Scientist: A phenylalanine on a target strand meets both the strand and the helix of our 65-residue minibinder. The target is a FAS1-like dehydratase domain-containing protein from Chloroflexota.

Its sequence is: MSSGEIITTEMKSFIGLETKPKTYLVEKHSVERFAEAIEDENPLYLDKKYANRIKGGLITPPTYVRLFKANKLEKKFPEPFSNLVDGGSSYSFYKNIYVGDEITVISKLKDLFLKTGTMGEMLFKVTLISYVNQKKELVSTQEIVTITYGKGEKTFLG

The starting binder is: MDEVYITVTVVVIDKPGEEKEKTKVLTFPAPEGDVPTPEQYAKADLATHRAAAELEAQLEAEDAQ

A model of the two together, with the target as the first chain:
């Protein structure tokens, strides 16, 4: 067996493990502050009368989902590398999130794979975050790719 | 990695098994360090928000026609 097996059986055992669900109430003043922070005066977030007429209620800006932090997984992922870079994100929006909704967030490791560059092996971790409302409808997802590489800084401790 | 991508997809389900979707890809310079600065985060968040709102509006306009 190669001593260079980077994606171990232990690491693979994390694929599909879900965090404990965590639920957030979408509060009007929180949505207002978020909209102000991103400098968006869209009346769908701020004007109840207008939003009721158009959407049936006040809604959040799409990126409001970033405030819904998932729990951490109980087990710690055995990181093989010490350098980390952002590999990008993918957001999907399926349904509006309304003031008064209860949003449950779950995170899981979706995939692990390697890519080889001129400087060595890079581990790609794909994390899926799912957002479900009180009606059990999937309202949004976010996929995050993190890339780790390089043992040099850690391995000098030998 | 010189660039970081954010993909934004908005989906509308007209019928069971039939989805309409639109996708937009946003490109940003990779952060100089391991993490983006607060300003880079804010810029990316705003752009992501605008892309999602724009795609949703486009899908609504298509349904209204």
């Amino acid at each position: 067996m190669s001593s260079g097996e980077i994606i171990t059986t232990e690491m693979k055992s994390f694929i599909g493990l879900e965090t404990k669900p965590k639920t957030y109430l979408v509060e009007k003043h929180s949505v207002e502050r978020f909209a102000e922070a991103i400098e968006d005066e869209n009346p769908l977030y701020l004007d109840k009368k207008y939003a009721n007429r158009i959407k049936g209620g006040l809604i959040t800006p799409p990126t409001y989902v970033r405030l819904f932090k998932a729990n951490k997984l109980e087990k710690k992922f055995p990181e093989p590398f010490s350098n980390l870079v952002d590999g990008g994100s993918s957001y999907s929006f399926y349904k509006n999130i309304y003031v008064g909704d209860e949003i449950t967030v779950i995170s899981k490791l979706k995939d692990l794979f390697l890519k080889t560059g001129t400087m060595g092996e890079m581990l790609f971790k794909v994390t899926l975050i799912s957002y479900v409302n009180q009606k059990k409808e999937l309202v949004s997802t976010q996929e995050i790719v993190t890339i780790t590489y390089g043992k040099g800084e850690k391995t000098f401790l030998g | 990695m010189d660039e970081v991508y954010i993909t934004v997809t908005v989906v509308v389900i007209d019928k069971p098994g039939e989805e309409k979707e639109k996708t937009k890809v946003l490109t940003f310079p990779a952060p100089e360090g391991d993490v983006p600065t607060p300003e880079q985060y804010a810029k990316a968040d705003l752009a992501t928000h605008r892309a999602a709102a724009e795609l949703e509006a486009q899908l609504e306009a298509e349904d209204a026609q």

Colleague: That is target Phe93. The binder's strand pairs with target Ser89, Tyr91 and Phe93, while its helix lies against target Ile38, Asp40, Pro62, Thr63 and Arg66. All structures and binding effects here are computed predictions, not experimental findings.

Scientist: Call the best design so far the parent. What about binder Asp45→Leu with His49→Ile? Asp45 forms a salt bridge with target Arg66. His49 hydrogen-bonds to target Asp40 and nestles among Ile38, Tyr45, Pro61, Pro62 and Thr63.

Colleague: Predicted affinity falls sharply, and no reliable bound arrangement emerges. Removing polar groups opposite polar partners may be costly, but neither substitution can be blamed alone.

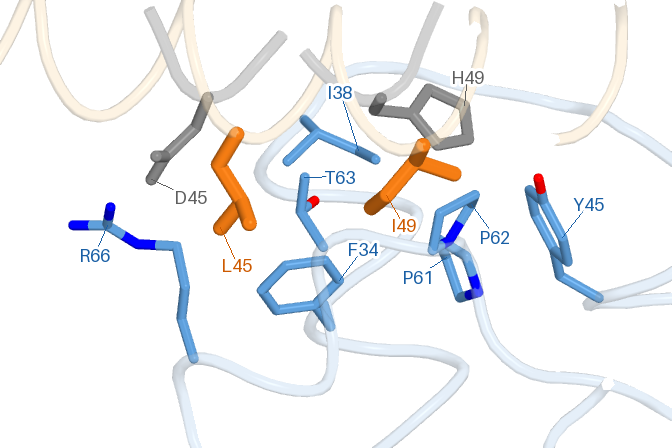
His49→Ile and Asp45→Leu on the parent's pose, with old side chains gray, new ones orange, and target residues, including Thr63 and Arg66, blue. Dashes in these pictures mark polar contacts in a single prediction; the text goes by what most predictions agree on, which may be fewer bonds.

Scientist: On the binder's strand, Val8 rests against target Phe93. What does Val8→Phe do?

Colleague: The candidate ranks lower. Its placement is uncertain, so I can only infer that the ring is too bulky for the space valine fills.

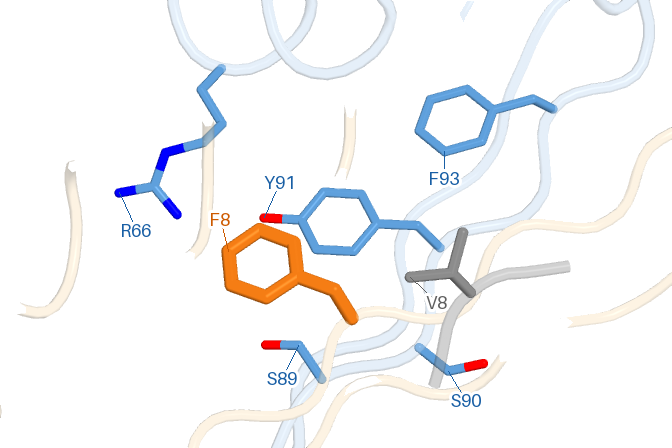
Val8→Phe on the parent's pose, near target Tyr91 and Phe93.

Scientist: And Thr7→Arg? Binder Thr7 makes backbone hydrogen bonds with target Ser89 and Tyr91 and touches Ser90.

Colleague: That is predicted to be neutral, so the parent stays. Arginine keeps the same contacts, and its charge apparently adds nothing useful.

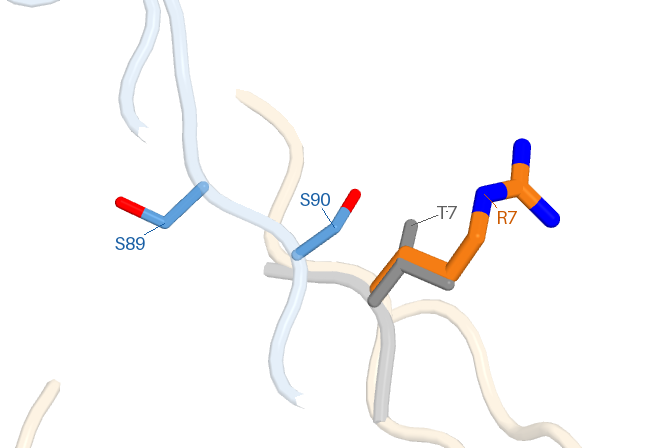
Thr7→Arg beside target Ser89 and Ser90.

Scientist: How about Thr7→Gln, replacing that same threonine over target Ser90?

Colleague: It comes out behind in the prediction, without a dependable pose. Glutamine favors strands less than threonine does, but so does arginine, and the contacts leave the difference unexplained.

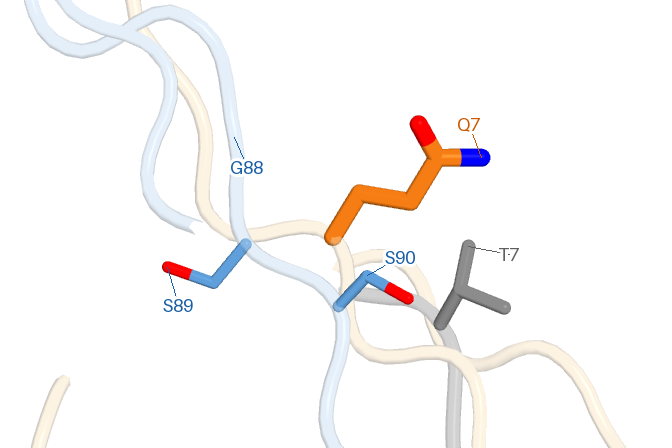
Thr7→Gln on the parent's pose, with target Gly88, Ser89 and Ser90.

Scientist: Binder Tyr5 pairs through its backbone with target Ser89. What happens with Tyr5→Thr?

Colleague: Predicted affinity rises, and this becomes the parent. Thr5 makes the same backbone bond, so no new contact explains the gain. Threonine branches close to the backbone, which may help hold this end of the strand extended.

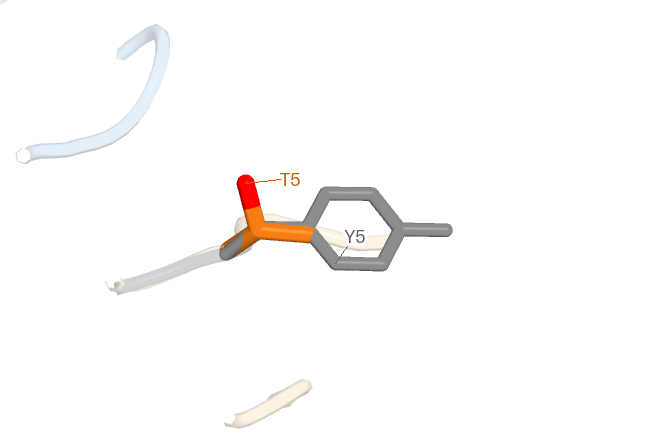
Tyr5→Thr, with no target residue near enough to be drawn.

Scientist: In the binder's helix, Glu56 forms a salt bridge with target Lys55. How does Glu56→Thr compare?

Colleague: It ranks about level with the new parent and is not kept. Thr56 has no lasting target contact, while binder His49 picks up contact with target Thr63. The salt bridge seems to contribute little, as is common when water competes for the charges.

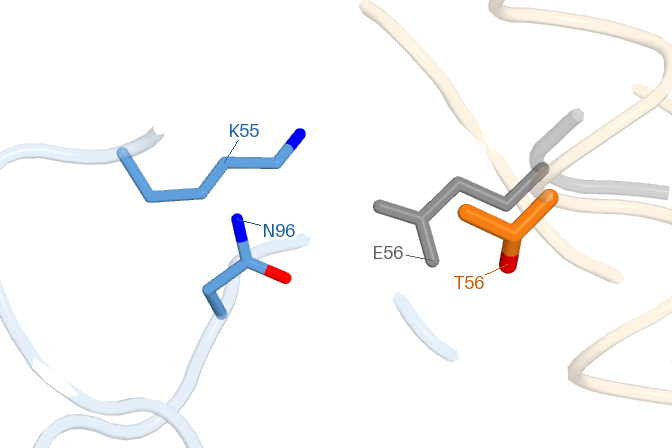
Glu56→Thr with target Lys55 and Asn96.

Scientist: What about Val8→Trp, at the binder valine against target Phe93?

Colleague: This substitution is predicted to be deleterious. The binder shifts, and Trp8 only grazes target Ser89. Binder Met1 leaves target Ile147, binder Thr5 loses its bond to target Ser89, and binder Ile6 leaves target Tyr91. The large indole probably pries that end of the strand away.

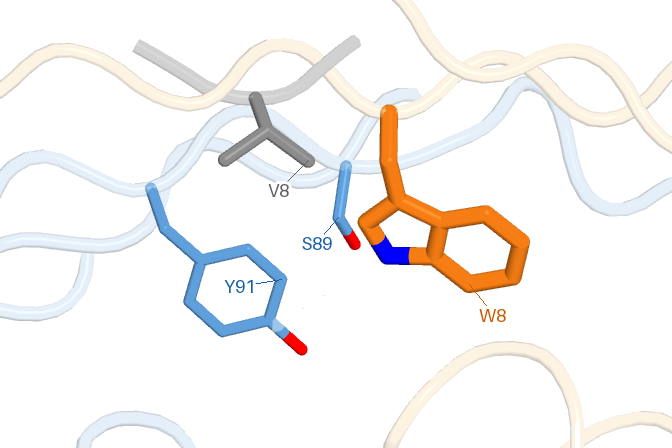
Val8→Trp near target Ser89 and Tyr91, with the parent laid onto the new pose.

Scientist: Suppose the binder combines Thr5→His and Val8→Met, changing the residues that bond to target Ser89 and touch target Phe93, respectively.

Colleague: The pair ranks lower. In a shifted pose, His5 has no stable partner and Met8 just brushes target Ser89. Binder Met1, Ile6 and Thr7 lose their packing against the target. The two effects cannot be separated, though the result fits a preference for a compact residue at position 8.

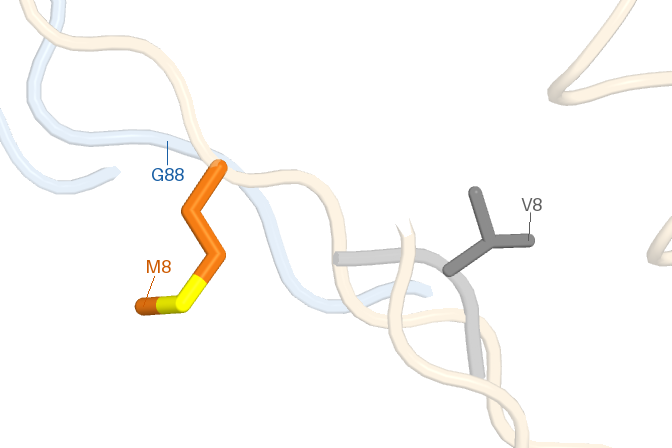
Val8→Met near target Gly88, with the parent laid onto the new pose.

Scientist: Binder Thr9 makes backbone hydrogen bonds with target Tyr91 and Phe93. What follows from Thr9→Trp?

Colleague: The candidate comes out far behind in the prediction and cannot be placed with confidence. A bulky ring in the middle of the paired strand may keep the two backbones from lining up.

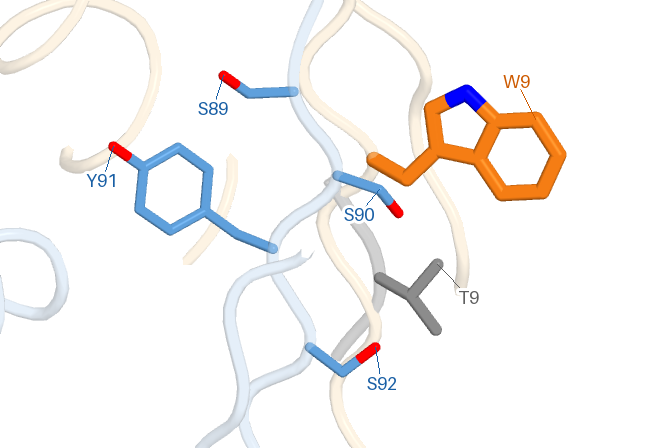
Thr9→Trp on the parent's pose, alongside target Ser89 through Ser92.

Scientist: And His49→Asn? In this parent, binder His49 hydrogen-bonds to target Asp40 and touches Ile38, Tyr45, Pro61 and Pro62.

Colleague: Predicted affinity rises greatly, making this the parent. Asn49 retains the bond to target Asp40, lies against Pro61, Pro62 and Thr63, and hydrogen-bonds to both the side chain and backbone of Thr63. The smaller amide, both a donor and an acceptor, likely fits these polar groups better than the ring.

Nearby contacts adjust too. Binder Ala42 and Asp45 now touch target Ile38, which binder Leu46 leaves. Binder Asp45 also gains a hydrogen bond to target Thr63 and loses its packing against target Arg66, though the salt bridge remains.

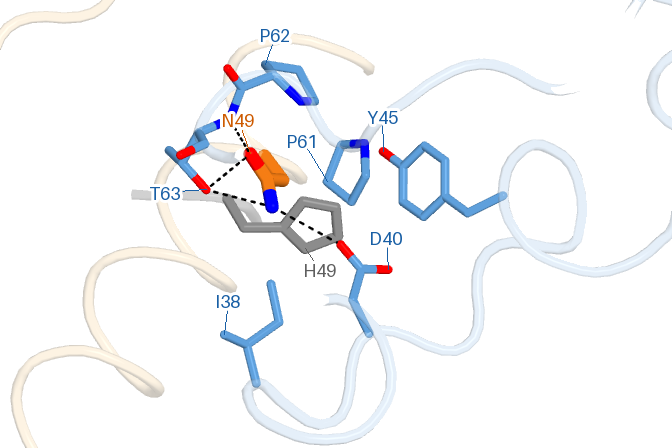
His49→Asn among target Asp40, Pro61, Pro62 and Thr63.

Scientist: Binder Asp34 sits in a loop, skimming target Leu84, Val85 and Asp86. Does Asp34→Asn matter?

Colleague: Predicted affinity is essentially unchanged, and the parent stands. Asn34 makes only glancing contact with target Leu84. Simply removing the negative charge near target Asp86 appears to offer little.

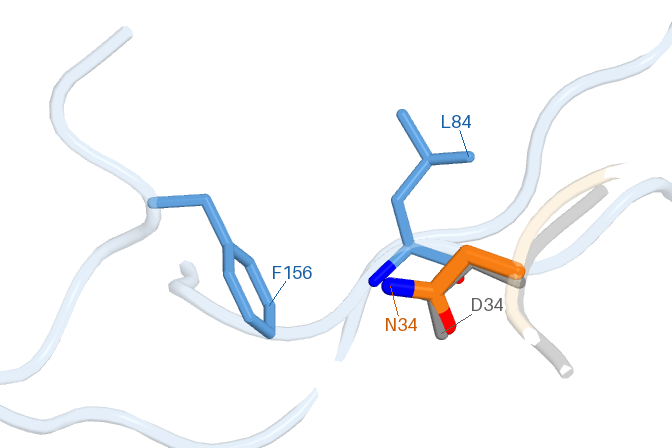
Asp34→Asn with target Leu84 and Phe156.

Scientist: What about Asp34→Gly at that lightly touching loop position, together with Val12→Arg? Binder Val12 is on the strand and has no consistent target contact.

Colleague: This candidate ranks higher, and both substitutions carry forward. Arg12 also lacks a steady partner, but Gly34 forms a backbone hydrogen bond with target Asp86, and binder Pro36 settles against that aspartate. Binder Asp45 loses its hydrogen bond to target Thr63. Glycine's flexibility may let the loop approach more closely, although a contribution from Arg12 cannot be excluded.

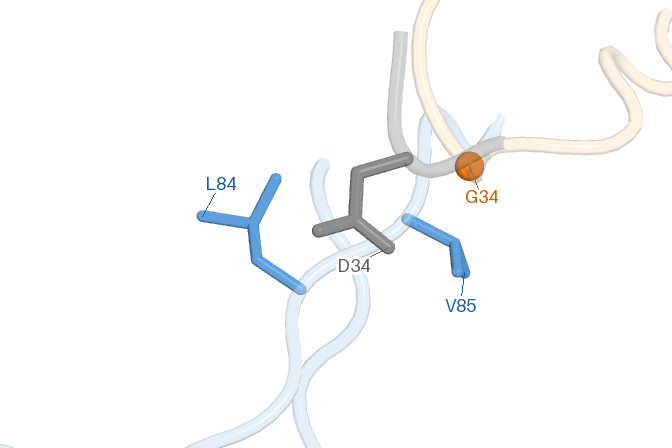
Asp34→Gly beside target Leu84 and Val85.

Scientist: Binder Asp45 now touches target Ile38 and Thr63 and pairs with the charge of Arg66. How does Asp45→Tyr fare?

Colleague: It comes out even in the prediction, so aspartate stays. Tyr45 lies against target Phe34, Ile38, Thr63 and Arg66, while binder Tyr41 loses contact with that arginine. Broader packing plausibly offsets the missing salt bridge.

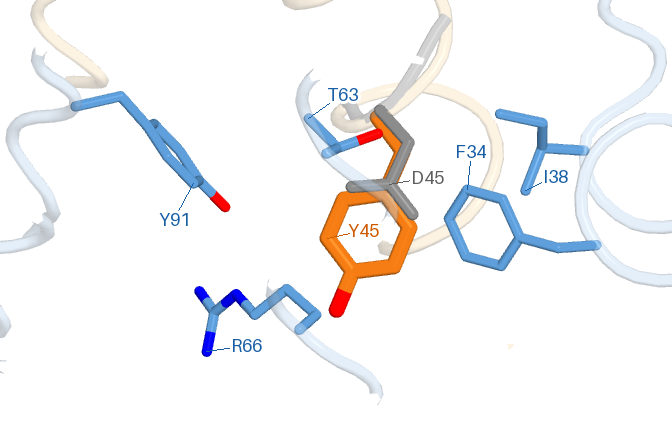
Asp45→Tyr among target Phe34, Ile38, Thr63 and Arg66.

Scientist: Further along the helix, binder Ala52 meets target Pro62 and Phe93. What does Ala52→Gln change?

Colleague: The ranking hardly moves, and alanine is retained. Gln52 touches the same residues, which suggests there is room for a longer side chain but little for its amide to gain.

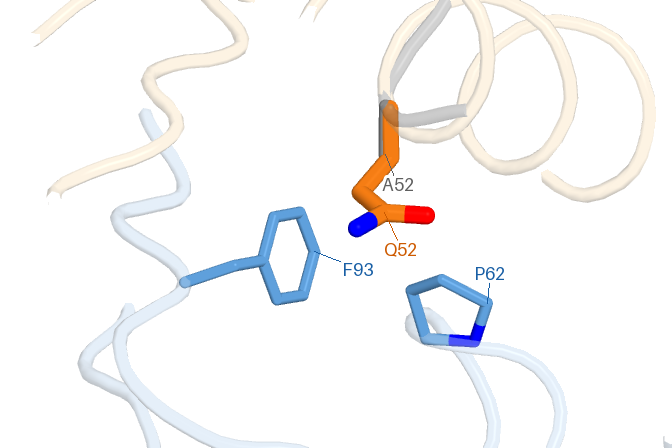
Ala52→Gln against target Pro62 and Phe93.

Scientist: Consider Val11→Thr with Asn49→Asp. Binder Val11 pairs with the backbone of target Phe93 and touches Tyr94, while binder Asn49 bonds to target Asp40 and Thr63.

Colleague: Together they are predicted to be neutral, and neither is adopted. Thr11, shaped much like valine, preserves its contacts. Asp49 keeps the bonds to target Thr63 but puts a like charge beside target Asp40. Binder Val10 gains contact with target Phe93, and binder Asp45 with target Phe34. Those gains might mask some repulsion, so aspartate alone may not equal asparagine.

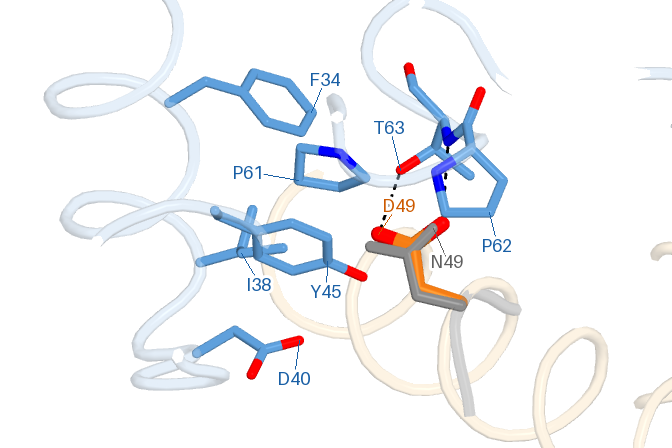
Asn49→Asp with target Asp40, Pro61, Pro62 and Thr63.

Scientist: And Thr7→Arg with Leu46→Ala? Binder Thr7 pairs with target Ser89 and Tyr91 and touches Ser90, and binder Leu46 now leans on target Asp40.

Colleague: Predicted affinity holds about steady, leaving the parent in place. Arg7 keeps the strand contacts, and Ala46 scarcely reaches target Ile38. Binder Asn49 loses its bond to target Asp40, and binder Ala52 leaves target Pro62. Meanwhile binder Asp45 gains packing with target Phe34 and a bond to Thr63, which may compensate.

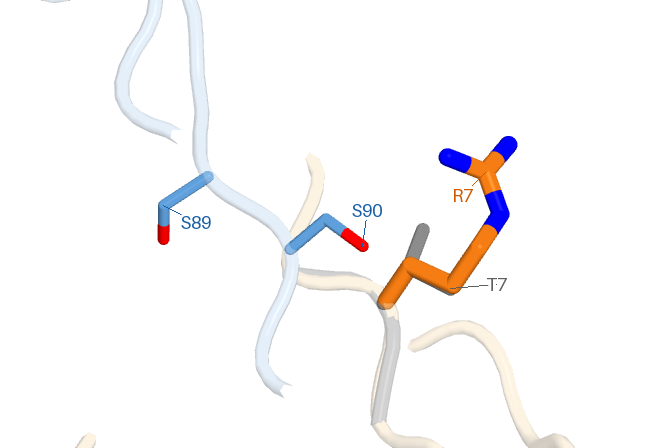
Thr7→Arg next to target Ser89 and Ser90.

Scientist: Which design is best overall?

Colleague: The one carrying Tyr5→Thr, Val12→Arg, Asp34→Gly and His49→Asn. It ranks far higher than the start, and its interface is confidently predicted.

Its sequence is: MDEVTITVTVVRIDKPGEEKEKTKVLTFPAPEGGVPTPEQYAKADLATNRAAAELEAQLEAEDAQ

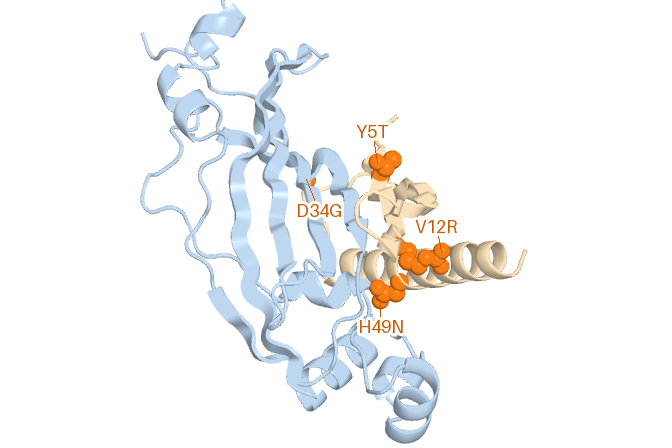
The final complex, with the target pale blue, the binder pale orange, and side chains that differ from the start as orange spheres.

Scientist: So what does this target want from a binder?

Colleague: The predictions favor a strand whose positions 5, 7, 9 and 11 pair through the backbone with target Ser89, Tyr91 and Phe93. Compact, branched side chains suit it: threonine at 5, 7 and 9, and valine at 8 and 11. Avoid large rings at 8 and tryptophan at 9. Position 7 tolerates arginine, but glutamine is disfavored.

On the helix, they favor a small polar residue at binder position 49, with asparagine best supported, bonding to the side chain and backbone of target Thr63. Binder position 45 accepts either aspartate for a salt bridge or tyrosine for packing, but avoid leucine there combined with isoleucine at 49. Binder positions 46, 52 and 56 look more forgiving. In the loop, the predictions favor glycine at 34 reaching the backbone of target Asp86, though that benefit appears only in company with binder Arg12.